How do you cover a greasy patch of helices, pair with an exposed strand beside it, and get along with the charged residues around the rim? That is the problem posed by this site on HdeA, an acid stress chaperone from Shigella flexneri. The binder is a 71-residue miniprotein.

Target sequence: ADAQKAADNKKPVNSWTCEDFLAVDESFQPTAVGFAEALNNKDKPEDAVLDVQGIATVTPAIVQACTQDKQANFKDKVKGEWDKIKKDM

Starting binder: QERLTGPEAILYYKPPPGPPPYYSSKREGLEYARKRIREILRNGNVSPLERQLLLEFYEMVVKATKALEAQ

Predicted starting complex, target first:
Amino acid sequence: ADAQKAADNKKPVNSWTCEDFLAVDESFQPTAVGFAEALNNKDKPEDAVLDVQGIATVTPAIVQACTQDKQANFKDKVKGEWDKIKKDM
Amino acid sequence: QERLTGPEAILYYKPPPGPPPYYSSKREGLEYARKRIREILRNGNVSPLERQLLLEFYEMVVKATKALEAQ
Repeated sequence: ADAQKAADNKKPVNSWTCEDFLAVDESFQPTAVGFAEALNNKDKPEDAVLDVQGIATVTPAIVQACTQDKQANFKDKVKGEWDKIKKDM
Repeated sequence: QERLTGPEAILYYKPPPGPPPYYSSKREGLEYARKRIREILRNGNVSPLERQLLLEFYEMVVKATKALEAQ
């Protein structure tokens, strides 16, 4: 009975919706944002350049954006909010 | 001053109390990230989504470590 949950509950982060992200505890939200930013370097995520101060700055904006658009893809929302923050820096 | 710029960025989420030498090179940052992710998975009370995130992050850290060692 519970063996099926492993298959159904293994949702890759690149497929998360904003609703999935909002269900993550707030203590892990910056980690999720940082990982999604790395995934946005689709060829080699392991070579992604992550800005820890930028992640801390953008995370509240992503939480707000995701609250307004829960069906959106999380990784794509991160990219959009990140691009806005970088331009305003 | 050397910034951690890849998967090791998880260090900045909740850095342990400790000296800056953990962050003096990419290799040291990756090793710290790997150990911390394992510690959270072993000892933490994480949801299925949080577990998935950490497992994928761990895999990314391992790949980055191997890429660094191949140079």

Every structure, gain, loss and tie described here is a computational estimate, not a measurement.

At the start, the binder's third helix lays L49, L53, F57 and M60 across a target surface that includes W16, T31 and F35. The binder's first helix and a short strand reach toward the target strand around L50. Each candidate makes one or more swaps in the current lead, the best binder so far.

## Candidate 1: The loop after helix one

Q: Binder K14 only grazes target S27. Relative to the starting design, would K14->F be expected to raise or lower binding?

A: Raise it, most likely. The new ring rests against target F28, and binder Y13 gains a hydrogen bond to the backbone of target V52. Trading a charge for a nonpolar group plausibly suits this greasy edge. This becomes the current lead.

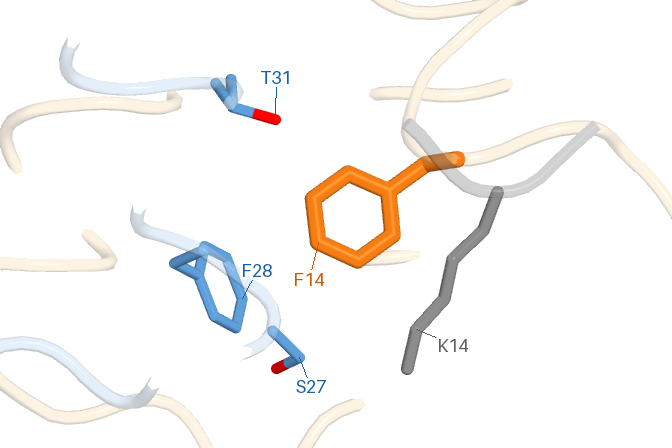
K14->F near target S27, F28 and T31, with the old side chain gray, the new one orange and target residues blue. Here and below, any dashes link polar atoms that lie close in one sampled model; only those that persist from model to model count as bonds in the text.

## Candidate 2: Three scattered positions

Q: Binder G6 makes a backbone hydrogen bond with target A48, binder F14 meets target F28, and binder F57 covers target T31 and F35. True or false: G6->A, F14->P and F57->I together change binding very little.

A: True, as modelled. The alanine adds contact with target L50, while the proline loses target F28 and the isoleucine keeps only target F35. Gains and losses may cancel. The current lead stays.

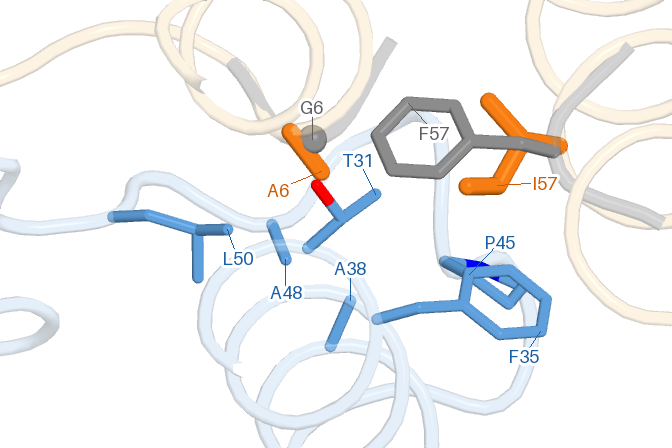
G6->A and F57->I with target T31, F35, A48 and L50.

## Candidate 3: A larger side chain in helix one

Q: Binder A9 scarcely reaches target L50 and V52. Statement: A9->I would impair recognition of the target. True?

A: Not true; predicted recognition stays steady. Isoleucine reaches target G34, L50 and I55, but binder P7, Y12 and Y13 give up contacts, perhaps offsetting the fuller packing. The swap is set aside.

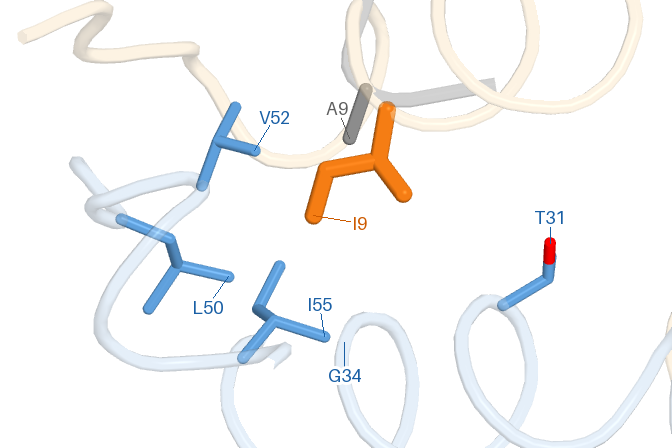
A9->I among target T31, G34, L50, V52 and I55.

## Candidate 4: Ring or branch

Q: Binder F14 leans on target F28. Relative to the current lead, would F14->L be expected to raise or lower binding?

A: Neither; it would likely leave binding unchanged. Leucine merely brushes target T31, while binder I10 picks up target G34 and F35. The earlier gain may therefore owe more to removing lysine than to adding a ring. The current lead keeps F14.

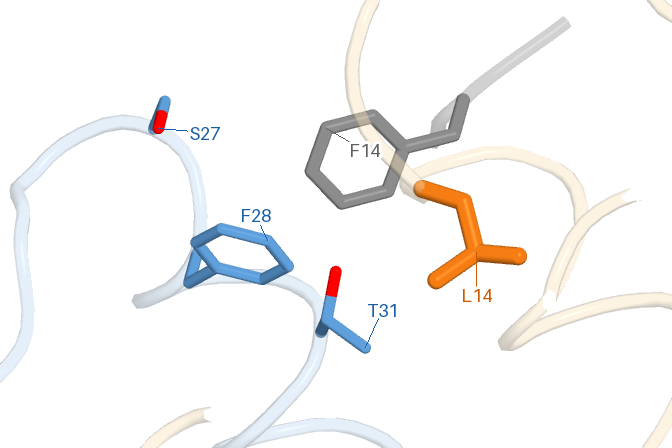
F14->L beside target S27, F28 and T31.

## Candidate 5: Strand, helix and loop

Q: Binder T5, in the strand, skims target A48 and V49. Binder P7 touches target E46, and binder V46 touches target F28. True or false: T5->F, P7->R and V46->W together change binding very little.

A: False; predicted binding deteriorates. The phenylalanine finds no stable partner, the arginine meets target P30, and the tryptophan stays on target F28. The binder shifts and loses backbone hydrogen bonds to target A48 and L50. That broken pairing is a likely cause, though no single swap can be blamed. None is kept.

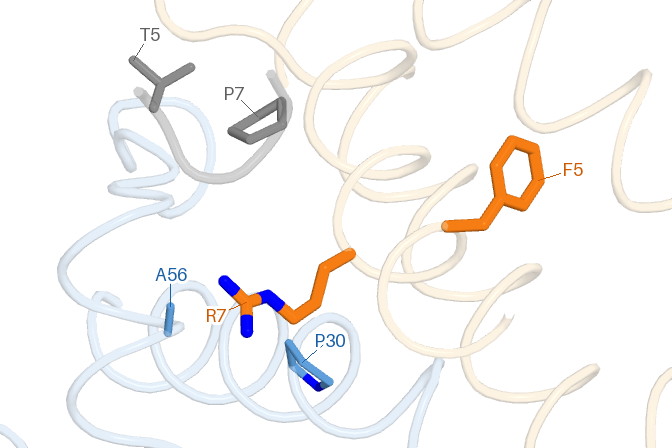
P7->R and T5->F with target P30 and A56, the old binder overlaid on the new pose.

## Candidate 6: Helices one and three

Q: Binder G6 bonds to the backbone of target A48, and binder A9 grazes target L50 and V52. Binder E56 touches target P12, V13 and F35, hydrogen bonding to the V13 backbone. Statement: G6->A, A9->I and E56->D would impair recognition. True?

A: Not true; recognition is predicted to improve. The isoleucine settles against target T31 and L50, while the alanine and aspartate preserve their positions' hydrogen bonds. Elsewhere, binder K26 forms a salt bridge with target D47. Since A9->I alone is neutral, the benefit may depend on the combination. All three enter the current lead.

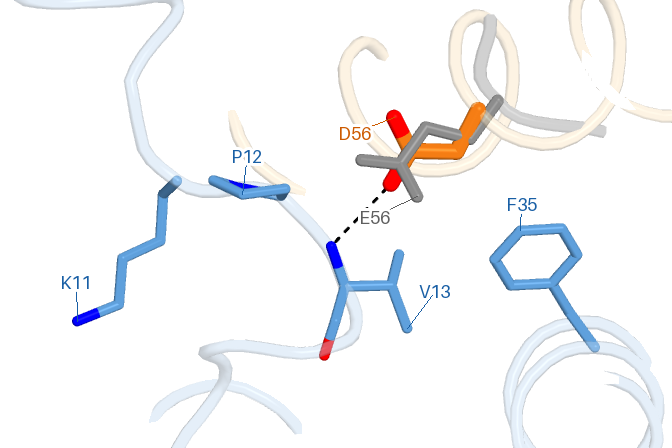
E56->D beside target K11, P12, V13 and F35.

## Candidate 7: A polar ring in helix three

Q: Binder L49 lies against target W16, D20 and V24. Would L49->H be expected to raise or lower binding?

A: Neither, most likely. Histidine keeps target W16, trades target V24 for A23, and hydrogen bonds to target D20. The new bond may only repay the cost of stripping water from polar groups. Leucine stays.

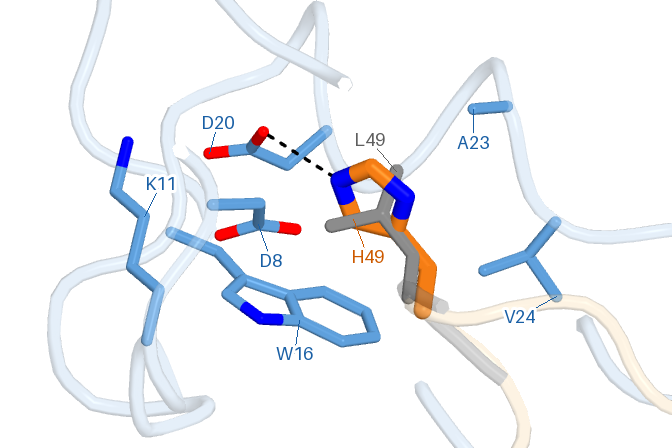
L49->H with target W16, D20, A23 and V24.

## Candidate 8: The length of an acid

Q: Binder D56 contacts target V13 and F35 and bonds to the V13 backbone. True or false: D56->E changes binding very little.

A: True, by prediction. Glutamate makes the same bond and also reaches target P12. Either acid apparently spans the gap, so the shortening alone is unlikely to explain candidate 6. The current lead keeps aspartate.

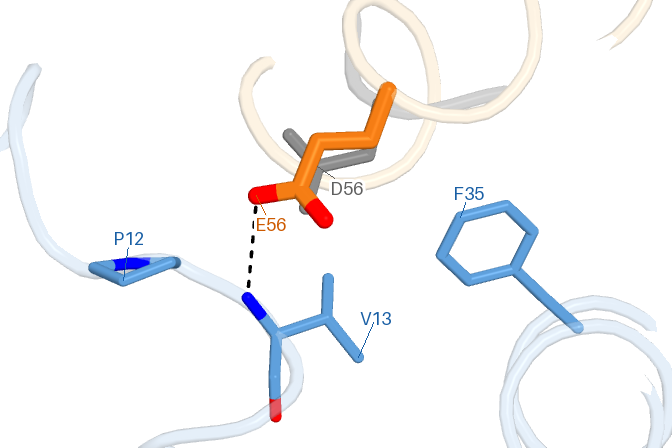
D56->E against target P12, V13 and F35.

## Candidate 9: The N-terminus and the acid

Q: Binder Q1 touches target D51, binder R3 touches target V49, and binder D56 holds the backbone of target V13. Statement: Q1->M, R3->K and D56->E would impair recognition. True?

A: True, modelled recognition is impaired. All three positions keep their partners, and methionine adds target Q53, but the salt bridge to target D47 disappears. It also disappears in the neutral candidate 8, so the contacts give no clear explanation. The swaps are dropped.

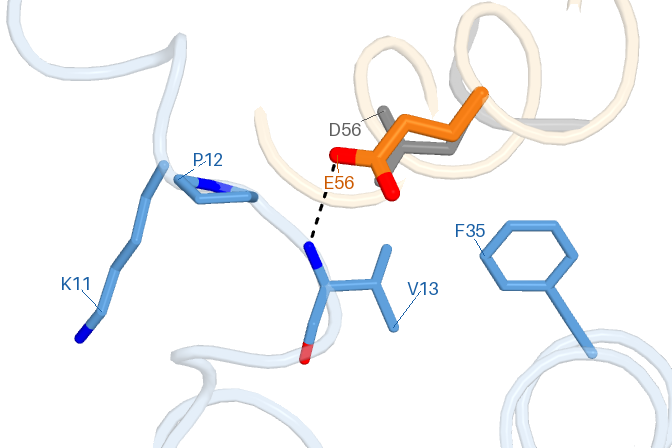
D56->E with target K11, P12, V13 and F35.

## Candidate 10: A charge and two hydroxyls

Q: Binder E2 pairs its backbone with target V52, binder Y13 touches target P30 and I55, and binder Y32, in helix two, has no lasting target contact. Would E2->K, Y13->F and Y32->F be expected to raise or lower binding?

A: Raise it, most likely. Lysine keeps the backbone bond and adds target Q53, while binder F13 and I9 both gain target V52. A ring without its hydroxyl may suit this nonpolar patch, and lysine may sit more comfortably near target D51, but the contributions cannot be separated. This is now the current lead.

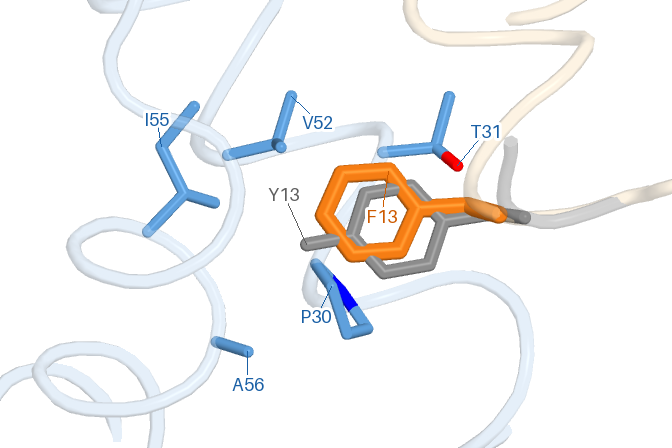
Y13->F among target P30, T31, V52, I55 and A56.

## Candidate 11: Charge late in helix three

Q: Binder K63 lightly brushes target E46. True or false: K63->E changes binding very little.

A: False; computed binding deteriorates. Glutamate also just brushes target E46, so repulsion between the acids is possible. Farther away, binder A6 loses target L50, and binder I9 and F13 lose target V52, which may matter too. Lysine stays.

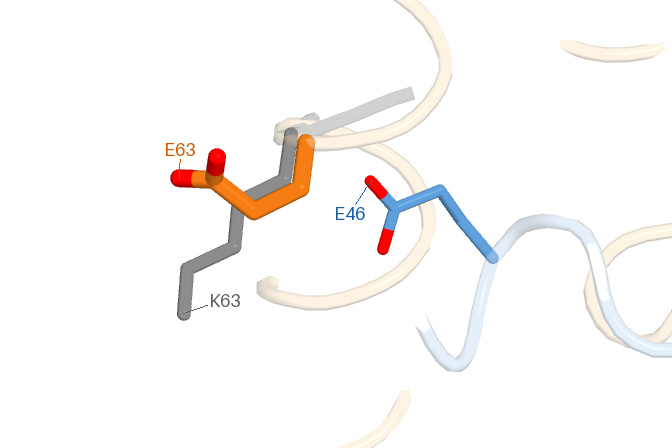
K63->E near target E46.

## Candidate 12: Adding a hydroxyl

Q: Binder F57 sits over target T31 and F35. Statement: F57->Y would impair recognition. True?

A: True, recognition is expected to suffer. Tyrosine touches the same residues with no new hydrogen bond to the target, and binder I9 and F13 lose target V52. A hydroxyl left unpaired in greasy surroundings is a plausible cost. Phenylalanine stays.

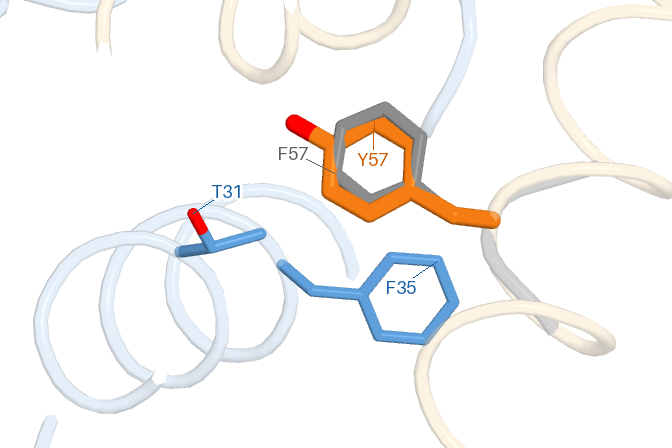
F57->Y over target T31 and F35.

## Candidate 13: The strand threonine

Q: Binder T5 has only glancing contact with target A48 and V49. Would T5->I be expected to raise or lower binding?

A: Lower it, most likely, and by a lot. The binder moves, bringing the isoleucine against target F35 and A38 and breaking the backbone bond between binder K2 and target V52. A hydrophobic residue here may favor a competing placement, which would also fit the shift in candidate 5. Threonine stays.

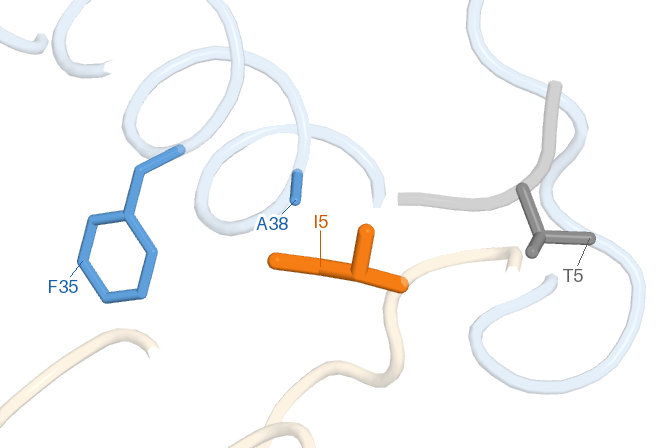
T5->I with target F35 and A38, the old binder overlaid on the new pose.

## Candidate 14: Two glycines and a lysine

Q: Binder G29, in helix two, and G44, in a loop, make no consistent target contact, while binder K63 grazes target E46. True or false: G29->I, G44->E and K63->E together change binding very little.

A: True, in the prediction. None of the new residues steadily touches the target, and binder K26 regains its salt bridge with target D47. That bridge, or binder E63 leaving target E46, might offset the penalty of K63->E alone. The current lead stands.

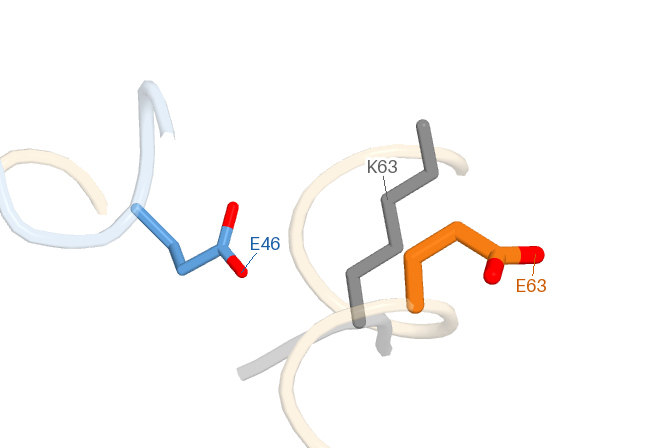
K63->E shown with target E46.

## Candidate 15: Lysine or isoleucine

Q: Binder K2 touches target V52 and Q53 and pairs with the V52 backbone. Statement: K2->I would impair recognition. True?

A: Not true; modelled recognition holds steady. Isoleucine keeps the same contacts and bond, suggesting that this position works largely through its backbone and needs no positive charge. The swap is not adopted.

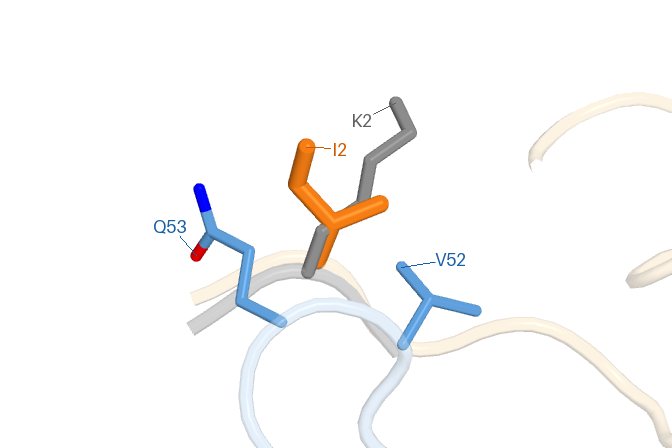
K2->I beside target V52 and Q53.

## Candidate 16: The acid in a new setting

Q: Binder D56 now touches target P12, V13 and F35, still bonding to the V13 backbone. Would D56->E be expected to raise or lower binding?

A: Neither; binding would likely stay the same. Glutamate keeps target V13, F35 and the hydrogen bond, again suggesting that length matters little. Aspartate remains.

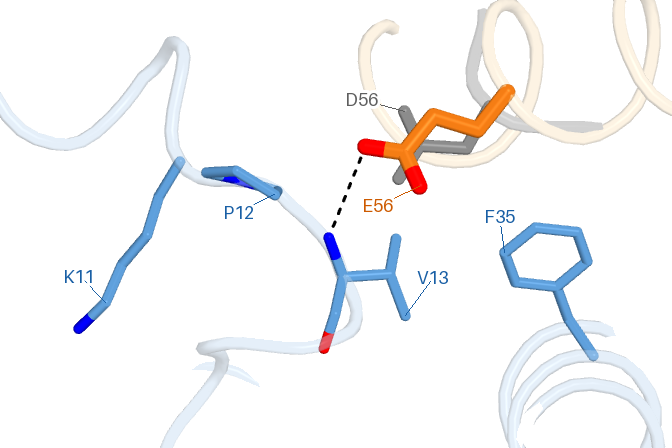
D56->E next to target K11, P12, V13 and F35.

## Candidate 17: Center and edges

Q: Binder Q1 skims target D51 and Q53, and binder F14 meets target F28. Binder L53 nestles among target V13, W16, F28, T31, A32 and F35. True or false: Q1->M, F14->L and L53->F together change binding very little.

A: True, as computed. Methionine touches target D51, leucine touches target S27 and F28, and binder F53 keeps the old partners except target F28. Binder D56 loses its bond to target V13. The central hollow seems to admit a ring, with no net benefit in this combination. Nothing is carried forward.

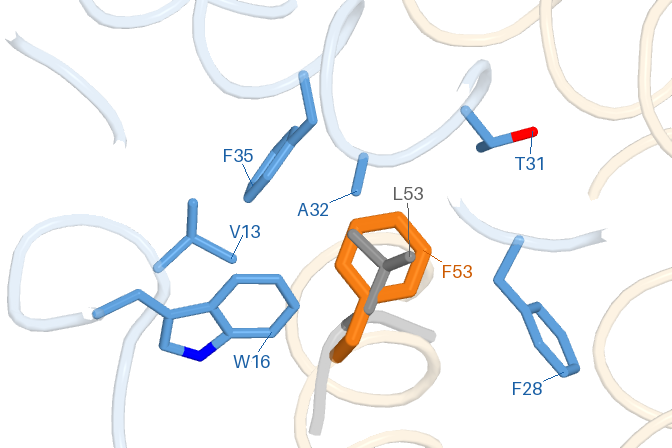
L53->F among target V13, W16, F28, T31, A32 and F35.

## Candidate 18: Two rings and a charge

Q: Binder K2 contacts target V52 and Q53. In helix three, binder M60 lies against target F35, P45 and E46, and binder A64 against target E46. Statement: K2->E, M60->F and A64->F would impair recognition. True?

A: True, and the predicted loss is large. The rings keep those partners, with binder F60 adding target A38, while the glutamate retains only the backbone bond. Binder A6 loses its bond to target A48, and binder P7 loses target E46. The added bulk may pry helix one away, though the charge reversal could contribute. The swaps are dropped.

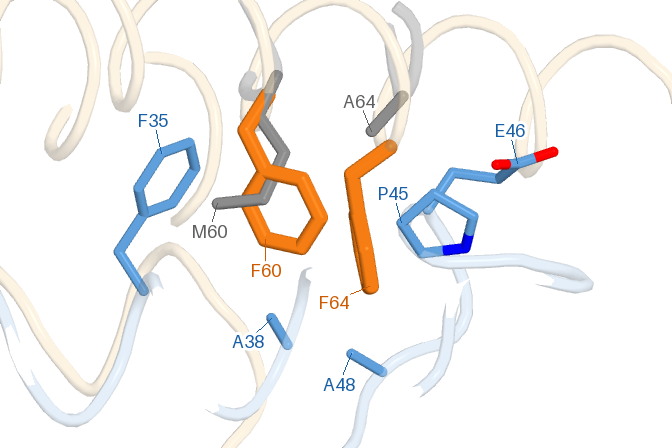
M60->F and A64->F with target F35, A38, P45, E46 and A48.

## What this target wants

The best design overall is candidate 10, predicted to bind far better than the start. It carries E2->K, G6->A, A9->I, Y13->F, K14->F, Y32->F and E56->D.

Final binder: QKRLTAPEIILYFFPPPGPPPYYSSKREGLEFARKRIREILRNGNVSPLERQLLLDFYEMVVKATKALEAQ

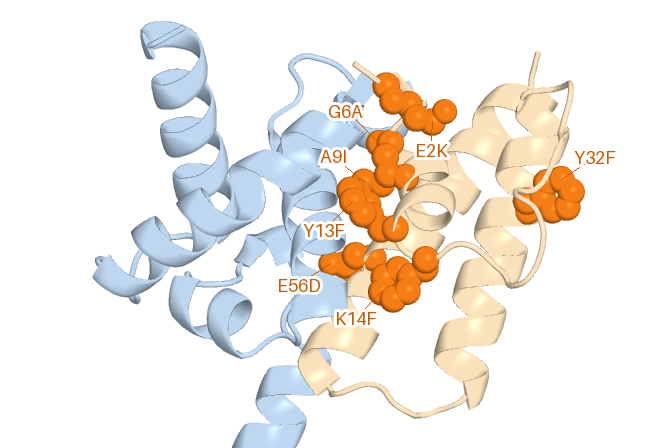
The final complex, with the target pale blue, the binder pale orange and side chains that differ from the start as orange spheres.

The predictions favor a nonpolar face on helix three, with binder L49, L53, L54, F57 and M60 covering the target surface around W16, F28, T31 and F35. Beside that face, binder E50 and D56 hydrogen bond to the backbones of target D25 and V13, and either acid serves at binder position 56.

They also favor backbone pairing of binder positions 2, 4 and 6 with target V52, L50 and A48. Nonpolar side chains at binder positions 9 and 13 cover the neighboring patch around target V52, though their gains appear only in combinations. At binder position 14, phenylalanine is preferred to lysine, and leucine does about as well.

The predictions argue against a hydrophobic replacement for binder T5, a hydroxyl on binder F57, and an acid introduced alone at binder position 63. Paired rings at binder positions 60 and 64 are suspect too. Both of the largest predicted losses break a backbone hydrogen bond along the target strand, so the favored designs add nonpolar contact while leaving that pairing intact.